Q: The target is the UPF0235 protein SAE02_22440 from Alphaproteobacteria: MPFKPVADGVRIAVRLTPKASRNAIAGIASSGQGETVLKVMVTAVPEAGKANEALIKLLAKEWGIAKSSISLVAGATDRNKIVHVAGDAADLMARLSHGGVIRTDT

The starting antibody Fv, numbered sequentially along each chain: VH: EVKLQESGPSLVKPSQTLSLTCSVTGDSITSDFWSWIRQFPGNRLEYMGFVSRSGSTRYNPSLKSRISITRDTSKNQYYLDLNSVTTEDTAVYYCANGNLDYWGQGTTVTVSS VL: DIELTQSPATLSVTPGNSVSISCRASQSVLNYKGRHNLFWYQQKSHESPRLLIKYANQLLSGIPSRFSGSGSGTDFTLSINSVETEDLAVYFCQQEKSFPLTFGGGTKLEIK

Here is the predicted structure of the unmutated complex.
Amino acid sequence: MPFKPVADGVRIAVRLTPKASRNAIAGIASSGQGETVLKVMVTAVPEAGKANEALIKLLAKEWGIAKSSISLVAGATDRNKIVHVAGDAADLMARLSHGGVIRTDT
Amino acid sequence: EVKLQESGPSLVKPSQTLSLTCSVTGDSITSDFWSWIRQFPGNRLEYMGFVSRSGSTRYNPSLKSRISITRDTSKNQYYLDLNSVTTEDTAVYYCANGNLDYWGQGTTVTVSS
Amino acid sequence: DIELTQSPATLSVTPGNSVSISCRASQSVLNYKGRHNLFWYQQKSHESPRLLIKYANQLLSGIPSRFSGSGSGTDFTLSINSVETEDLAVYFCQQEKSFPLTFGGGTKLEIK
């Protein structure tokens, strides 16, 4: 799973594709060595900051969380990124792992 | 079993603040997400927003920052405040849990002079 | 926002016959775990909505088996086999693929 709990939230391994045809969370893919990544597409250009800002905006909208709770902790200039979502780790793991906004049921 | 009950005034004048309470029994309000949803005349449903387990909130942009959702964990209640109401805010207001499988019975609020 | 368009707006049926209600989403509601974040509710007169089906096709415990859901991506159907008189209600689809959560406009099922 590309989601890992930490003390103050969840860290997410993301592969970002800029200049895509649409903004979407496209799925989960292998990143090699038994690891997985969350594939995300944005229409924004790959210039530093623009694609990253579009990524944060998309995740906030899809998950119903504040943009201020989402930050980039690694990979600012790399397609492979580590994103941090601040919040209750157990709550976030339950709903984000299942692709919901507020639901936690399985 | 979770139970939710809306309460508040049934009549509010234009430009005032609509304030509603949802009382929750059978679960702690810190254990789930809690929603407000309203239903207009003609059946249209609008999701208004939620308060999360940690107390953070998210609101439908359609409400243009007129909305505030708060809670009181000692009373096991959460609240809706909707500012600057007009007749277009006349609706049945529901509270609901995070999975939207437990709803209150709804409270009708009419906005009229 | 993801818009949900239901059809028909009203449906009239004789008890014992079957009906289908359509919900079409403006964007795919398929999440990255392969589930469709689409839900169906029943609302009887003077009642709050009642959740019938979660994730497009998972019938909730206690809901009669004559109700079923199907579809994928953007096109979804609620089916009621052998309609009973107590099924008189308005039916709504709802998505939780993205915030804000949105509902379809409803389909009123009338019994002849």

A: All structures and binding changes here come from a computational model that judges predicted interfaces, and none is measured.

Q: Light Y32, in CDR-L1, lies against target F3, I25, G27, I28, L38, W63 and G99, and hydrogen-bonds to W63 and the L96 backbone. Is predicted binding tighter, looser or the same with Y32R?

A: Far looser, and the model cannot place the variant reliably. A charged, flexible arginine is probably a poor substitute for an aromatic ring in such a greasy patch. The start remains the working design.

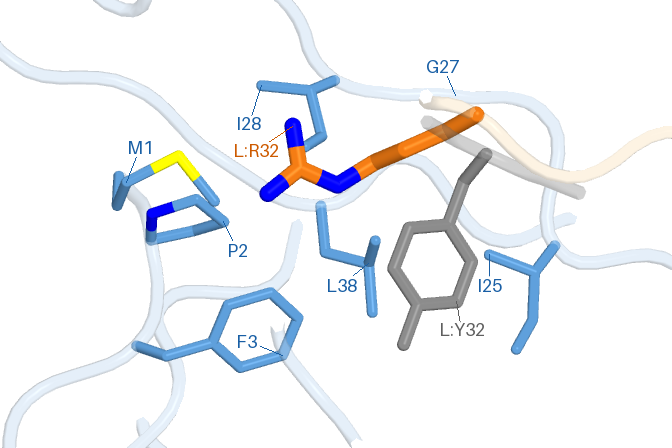
Light Y32R laid onto the earlier pose near target F3, I25 and L38, with the old side chain gray, the new one orange and target residues blue. Only one of the repeated predictions is pictured each time, with dashes for its possible hydrogen bonds; the text counts only contacts that most of the models share.

Q: Light K33 touches target H98, while light E96, in CDR-L3, salt-bridges target R103 and hydrogen-bonds to the backbone from V101 to R103. Are K33I and E96R together a predicted help or hindrance?

A: A large help, and both enter the working design. I33 rests on target S97 and H98, and R96 on T104. Heavy F33 shifts from target I102 to R103, and heavy N99 loses its bonds to R103 and T104. Isoleucine may suit that helix end, or the rearrangement may matter more; neither swap can claim the credit alone.

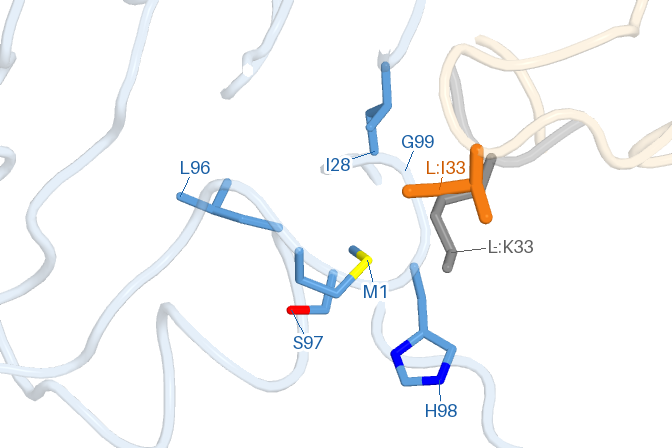
Light K33I near target S97 and H98.

Q: Heavy R53, in CDR-H2, began with a salt bridge to target D91 but now just leans on A90. Does R53L make predicted binding weaker or stronger?

A: Stronger, so it is kept. L53 packs against target D91 and bonds to it through its own backbone, and heavy F33 regains I102. With the salt bridge already gone, a shorter side chain probably lets the loop settle against the helix.

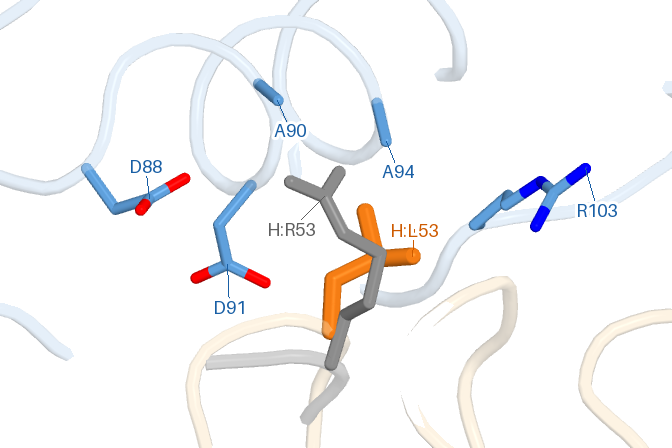
Heavy R53L near target A90 and D91.

Q: Heavy F33, in CDR-H1, sits against target R95, I102 and R103. Is F33Y expected to enhance or reduce affinity?

A: It is expected to reduce it sharply, and no dependable pose emerges. The added hydroxyl may be hard to accommodate with the loop as it stands. The swap is dropped.

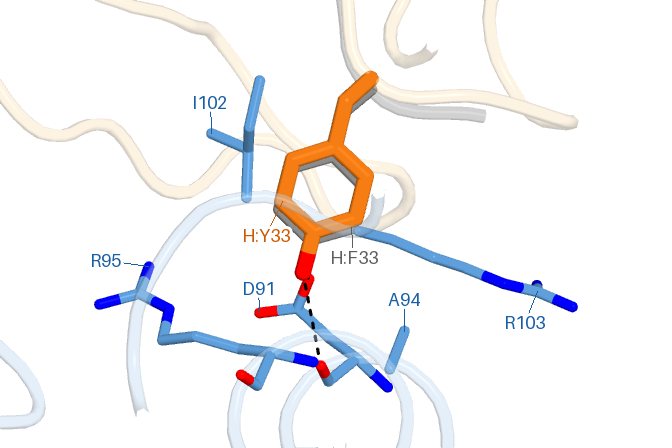
Heavy F33Y near target R95, I102 and R103.

Q: Heavy R58, in CDR-H2, touches target G64, and light F99, in CDR-L3, touches V101. How does R58K with F99M rank against the working design in predicted binding?

A: Far below it, with the pose uncertain. Both swaps replace a flat group with a more flexible end, which may fit less well, but the blame cannot be divided.

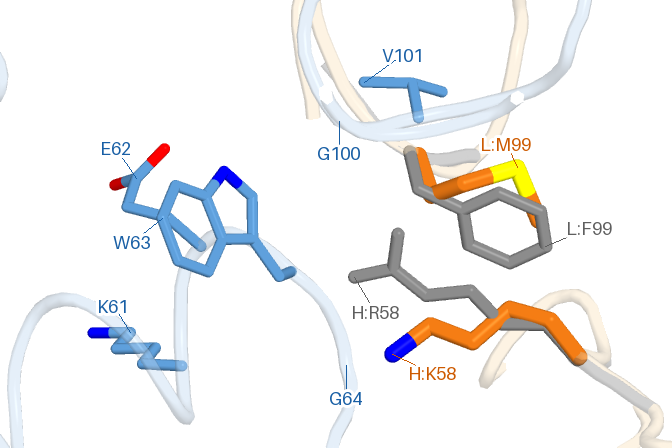
Heavy R58K and light F99M laid onto the earlier pose near target G64 and V101.

Q: Heavy L53 holds target D91, and light Y32 fills the patch around target F3, I25 and W63. Does L53D with Y32Q give a predicted gain in affinity?

A: No, a large loss, without a trustworthy pose. Aspartate would put a negative charge beside target D91, and glutamine would remove the ring from the hydrophobic patch. Either could be responsible.

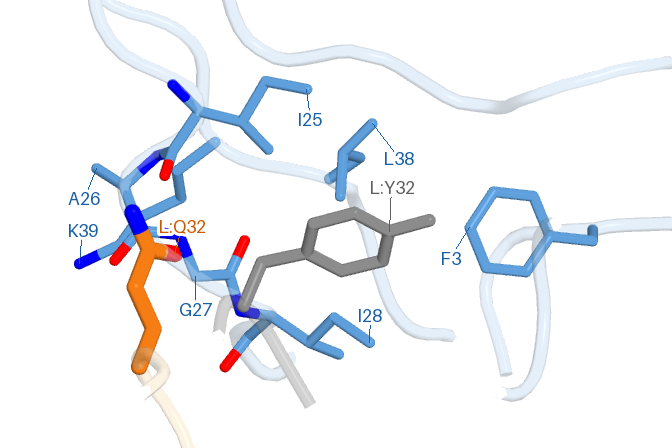
Light Y32Q laid onto the earlier pose near target F3, I25 and L38.

Q: Light I33 contacts target S97 and H98, and light R96 contacts T104. What is the model's verdict on I33L with R96D: tighter, looser or the same?

A: Much looser. L33 moves toward target M1, H98 and G99, while D96 touches R103 and makes a backbone bond with V101. Heavy D32 loses its salt bridge to target R103, and heavy F33 loses that residue too. Disturbing the hold on R103 may be the cost.

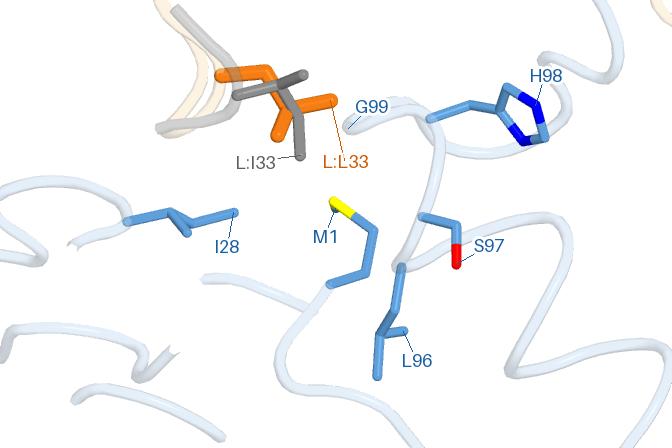
Light I33L near target M1, H98 and G99.

Q: And light R96D alone, replacing the arginine that touches target T104: a predicted help, a hindrance or neither?

A: A hindrance, though milder than the pair. D96 only grazes target V101 and I102, apparently too short to take the arginine's place. The comparison suggests that I33L adds harm of its own alongside it.

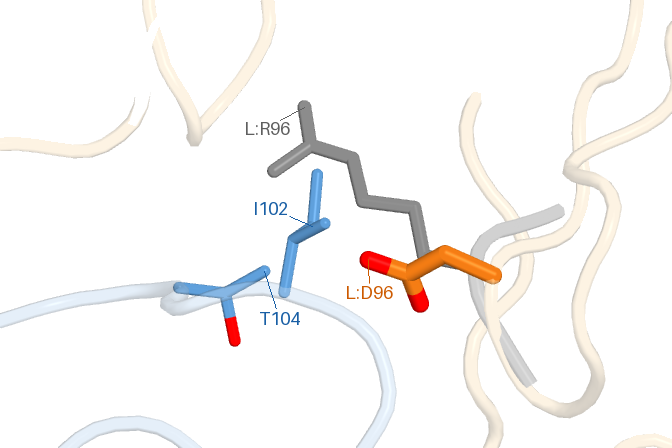
Light R96D near target I102 and T104.

Q: Heavy F33 lies on target R95, I102 and R103, and light F99 on V101. Is the binder predicted to be weaker or stronger with heavy F33Y plus light F99I?

A: Far weaker. Y33 hydrogen-bonds to target D91 but leaves R95, and heavy S54 loses D91. I99 still touches V101. The new hydrogen bond seems not to repay the lost packing, though either swap could be at fault.

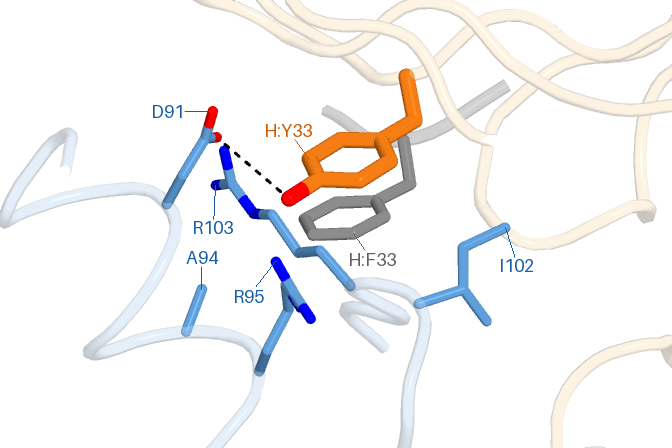
Heavy F33Y near target D91, I102 and R103.

Q: Now heavy F33Y comes with light I33V, which shortens the residue on target S97 and H98. Is that expected to enhance or reduce affinity?

A: To reduce it greatly. Y33 again bonds to target D91 without reaching R95, and V33 touches only M1. Heavy L53 loses its backbone bond to target D91, and light Y32 its bond to W63, so both ends of the interface may be less well seated.

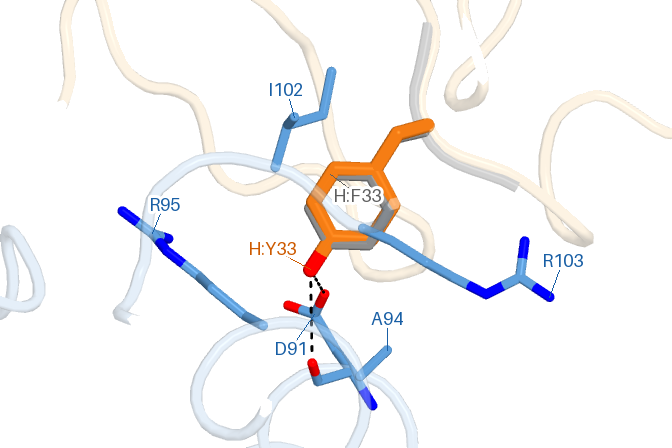
Heavy F33Y near target D91, R95 and I102.

Q: Heavy F33N removes the ring from target R95, I102 and R103, and light R96F replaces the arginine on T104. Where does the model rank that pair for binding?

A: Far below the working design. N33 keeps only target I102, F96 lies on V101 and R103, and heavy D32 loses its salt bridge to R103. Asparagine is probably too small to cover what the ring covers, but its effect is not isolated.

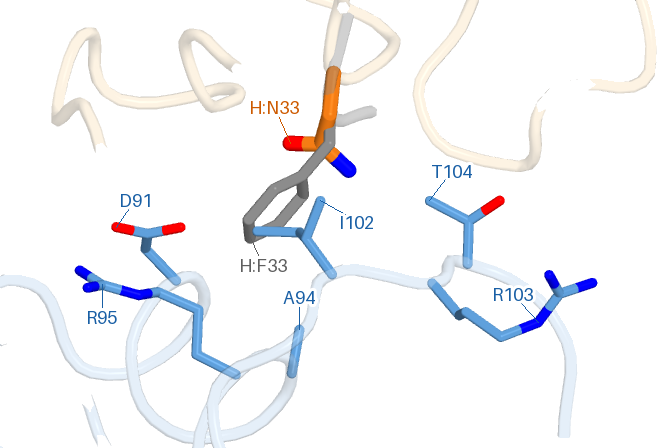
Heavy F33N near target R95, I102 and R103.

Q: Heavy G98, in CDR-H3, just brushes target I102, R103 and T104, and light Y32 occupies its hydrophobic patch. Is heavy G98T with light Y32E a predicted gain?

A: No, predicted affinity falls steeply and the placement is unreliable. Glutamate would bring a charge among nonpolar side chains, and threonine may crowd a spot that suits glycine.

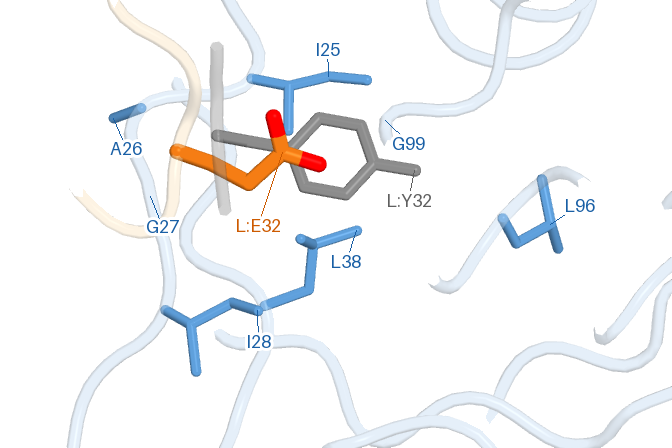
Light Y32E laid onto the earlier pose near target I25, I28 and L38.

Q: Heavy N99, in CDR-H3, bonds to the backbone of target D105, and light L101, in CDR-L3, touches I102. Do N99K and L101N make predicted binding tighter, looser or the same?

A: Far looser, and the antibody adopts a different pose. K99 bonds to the target I28 backbone and touches S30 and T106, while N101 bonds to target Q33. The original residues may help hold the target's C-terminal stretch in position.

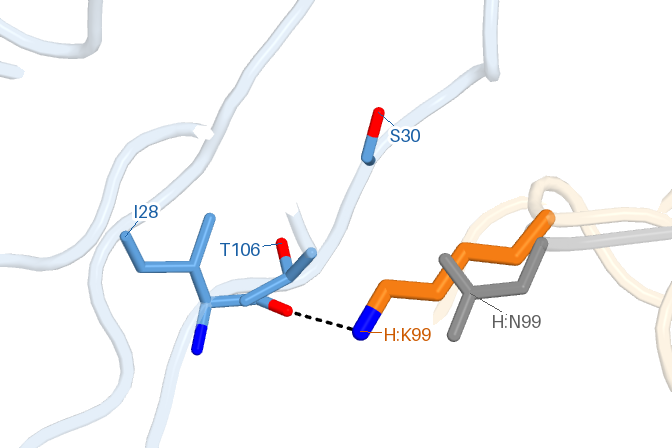
Heavy N99K, with the old binder laid onto the new pose, near target I28, S30 and T106.

Q: Light F99 rests on target V101. Does the model find F99I on its own a help, a hindrance or neither?

A: A large hindrance. I99 still touches target V101, so the contacts do not explain it. The ring's shape may matter, which would also fit the earlier methionine variant.

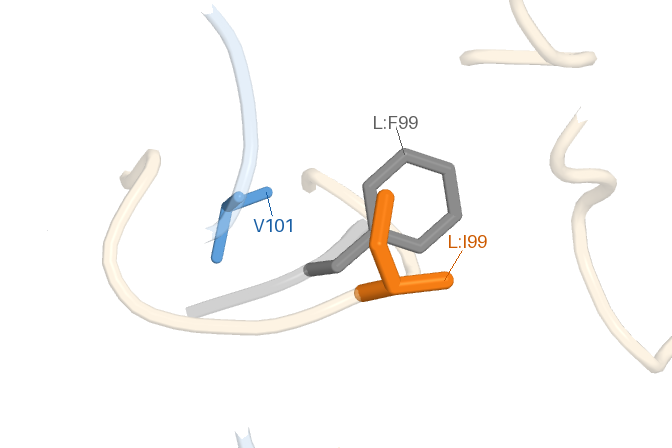
Light F99I beside target V101.

Q: Heavy D32, in CDR-H1, salt-bridges target R103, and neighboring F33 lies on R95, I102 and R103. Weaker or stronger in the prediction: D32N with F33Y?

A: Stronger, and both join the working design. N32 hydrogen-bonds to target R103. Y33 bonds to both D91 and R95 and packs against them as well as I102 and R103. Heavy L53 gains R103 but gives up its backbone bond to D91.

Every variant pairing Y33 with D32 fares far worse, so trading the salt bridge for a neutral bond may let the tyrosine seat properly. D32N is never tried alone, however, and could supply the gain itself.

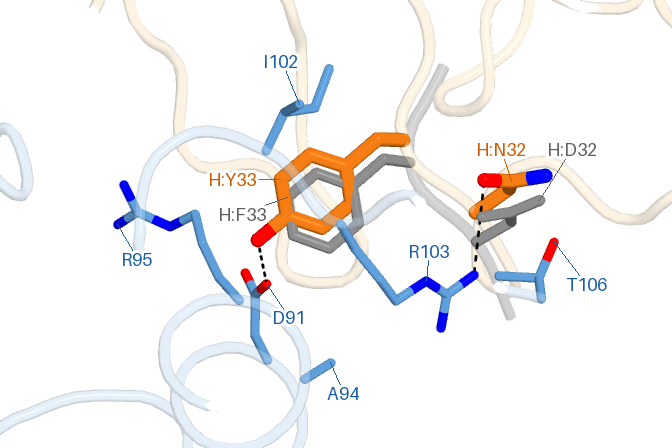
Heavy D32N and F33Y near target D91, R95, I102 and R103.

Q: Heavy S31, in CDR-H1, bonds to target R103 through its own backbone. Is S31A expected to enhance or reduce affinity?

A: Neither; the prediction is about the same. A31 keeps the backbone bond, so the serine hydroxyl seems dispensable. The working design retains S31.

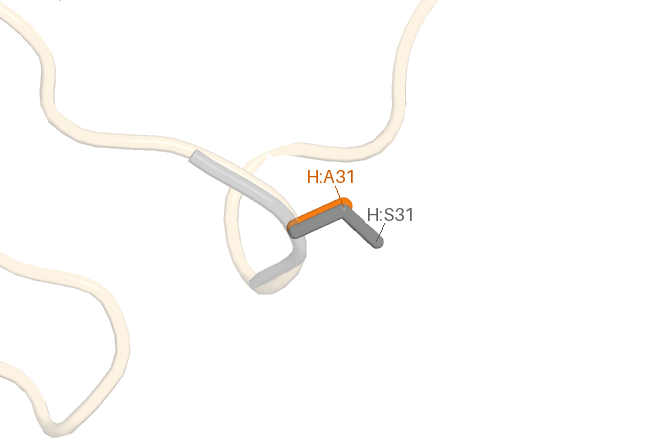
Heavy S31A, with no target residue close enough to be drawn.

Q: Heavy G98 skims target I102 to T104, and light I33 sits on S97 and H98. How does heavy G98Y with light I33Y rank in predicted binding?

A: Far below the working design, and the model settles on no convincing pose. Either bulky ring could crowd the interface, especially the one replacing glycine.

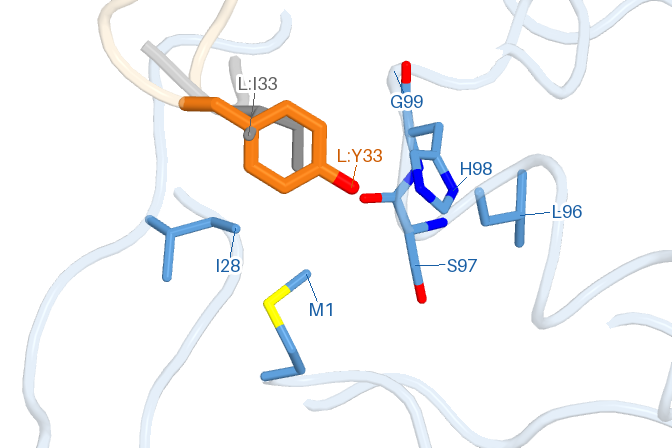
Light I33Y laid onto the earlier pose near target S97 and H98.

Q: Which design is best overall?

A: The one carrying heavy D32N, F33Y and R53L with light K33I and E96R. It is predicted to bind far better than the start, with a confidently modelled interface: VH: EVKLQESGPSLVKPSQTLSLTCSVTGDSITSNYWSWIRQFPGNRLEYMGFVSLSGSTRYNPSLKSRISITRDTSKNQYYLDLNSVTTEDTAVYYCANGNLDYWGQGTTVTVSS VL: DIELTQSPATLSVTPGNSVSISCRASQSVLNYIGRHNLFWYQQKSHESPRLLIKYANQLLSGIPSRFSGSGSGTDFTLSINSVETEDLAVYFCQQRKSFPLTFGGGTKLEIK

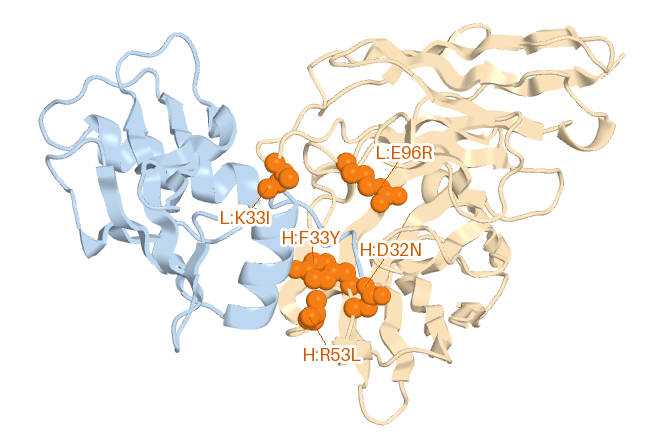
The final complex, with the target pale blue, the binder pale orange and side chains that differ from the start as orange spheres.

Q: What does this target want from a binder?

A: The predictions favor aromatic rings at three places. Light Y32 covers the target's hydrophobic patch around F3, I25, L38 and W63 while hydrogen-bonding at its rim. Light F99 rests on target V101. Heavy position 33 spans target R95, I102 and R103, with tyrosine favored only alongside heavy N32 and phenylalanine preferred beside D32.

Around these, the model favors leucine at heavy 53, with heavy S52 and S54 bonding to target D91, and isoleucine at light 33 against target S97 and H98. Heavy N99 and light R35 and Y55 supply polar contacts to the target's tail, T104 to T106. Arginine outranks aspartate at light 96, though it has no clear target contact in the final model.

The predictions argue against a charge at light 32 and against losing the ring at light 99. On evidence from paired swaps only, they also discourage enlarging heavy G98, shrinking heavy 33, putting an acid at heavy 53, or replacing heavy R58, heavy N99 or light L101.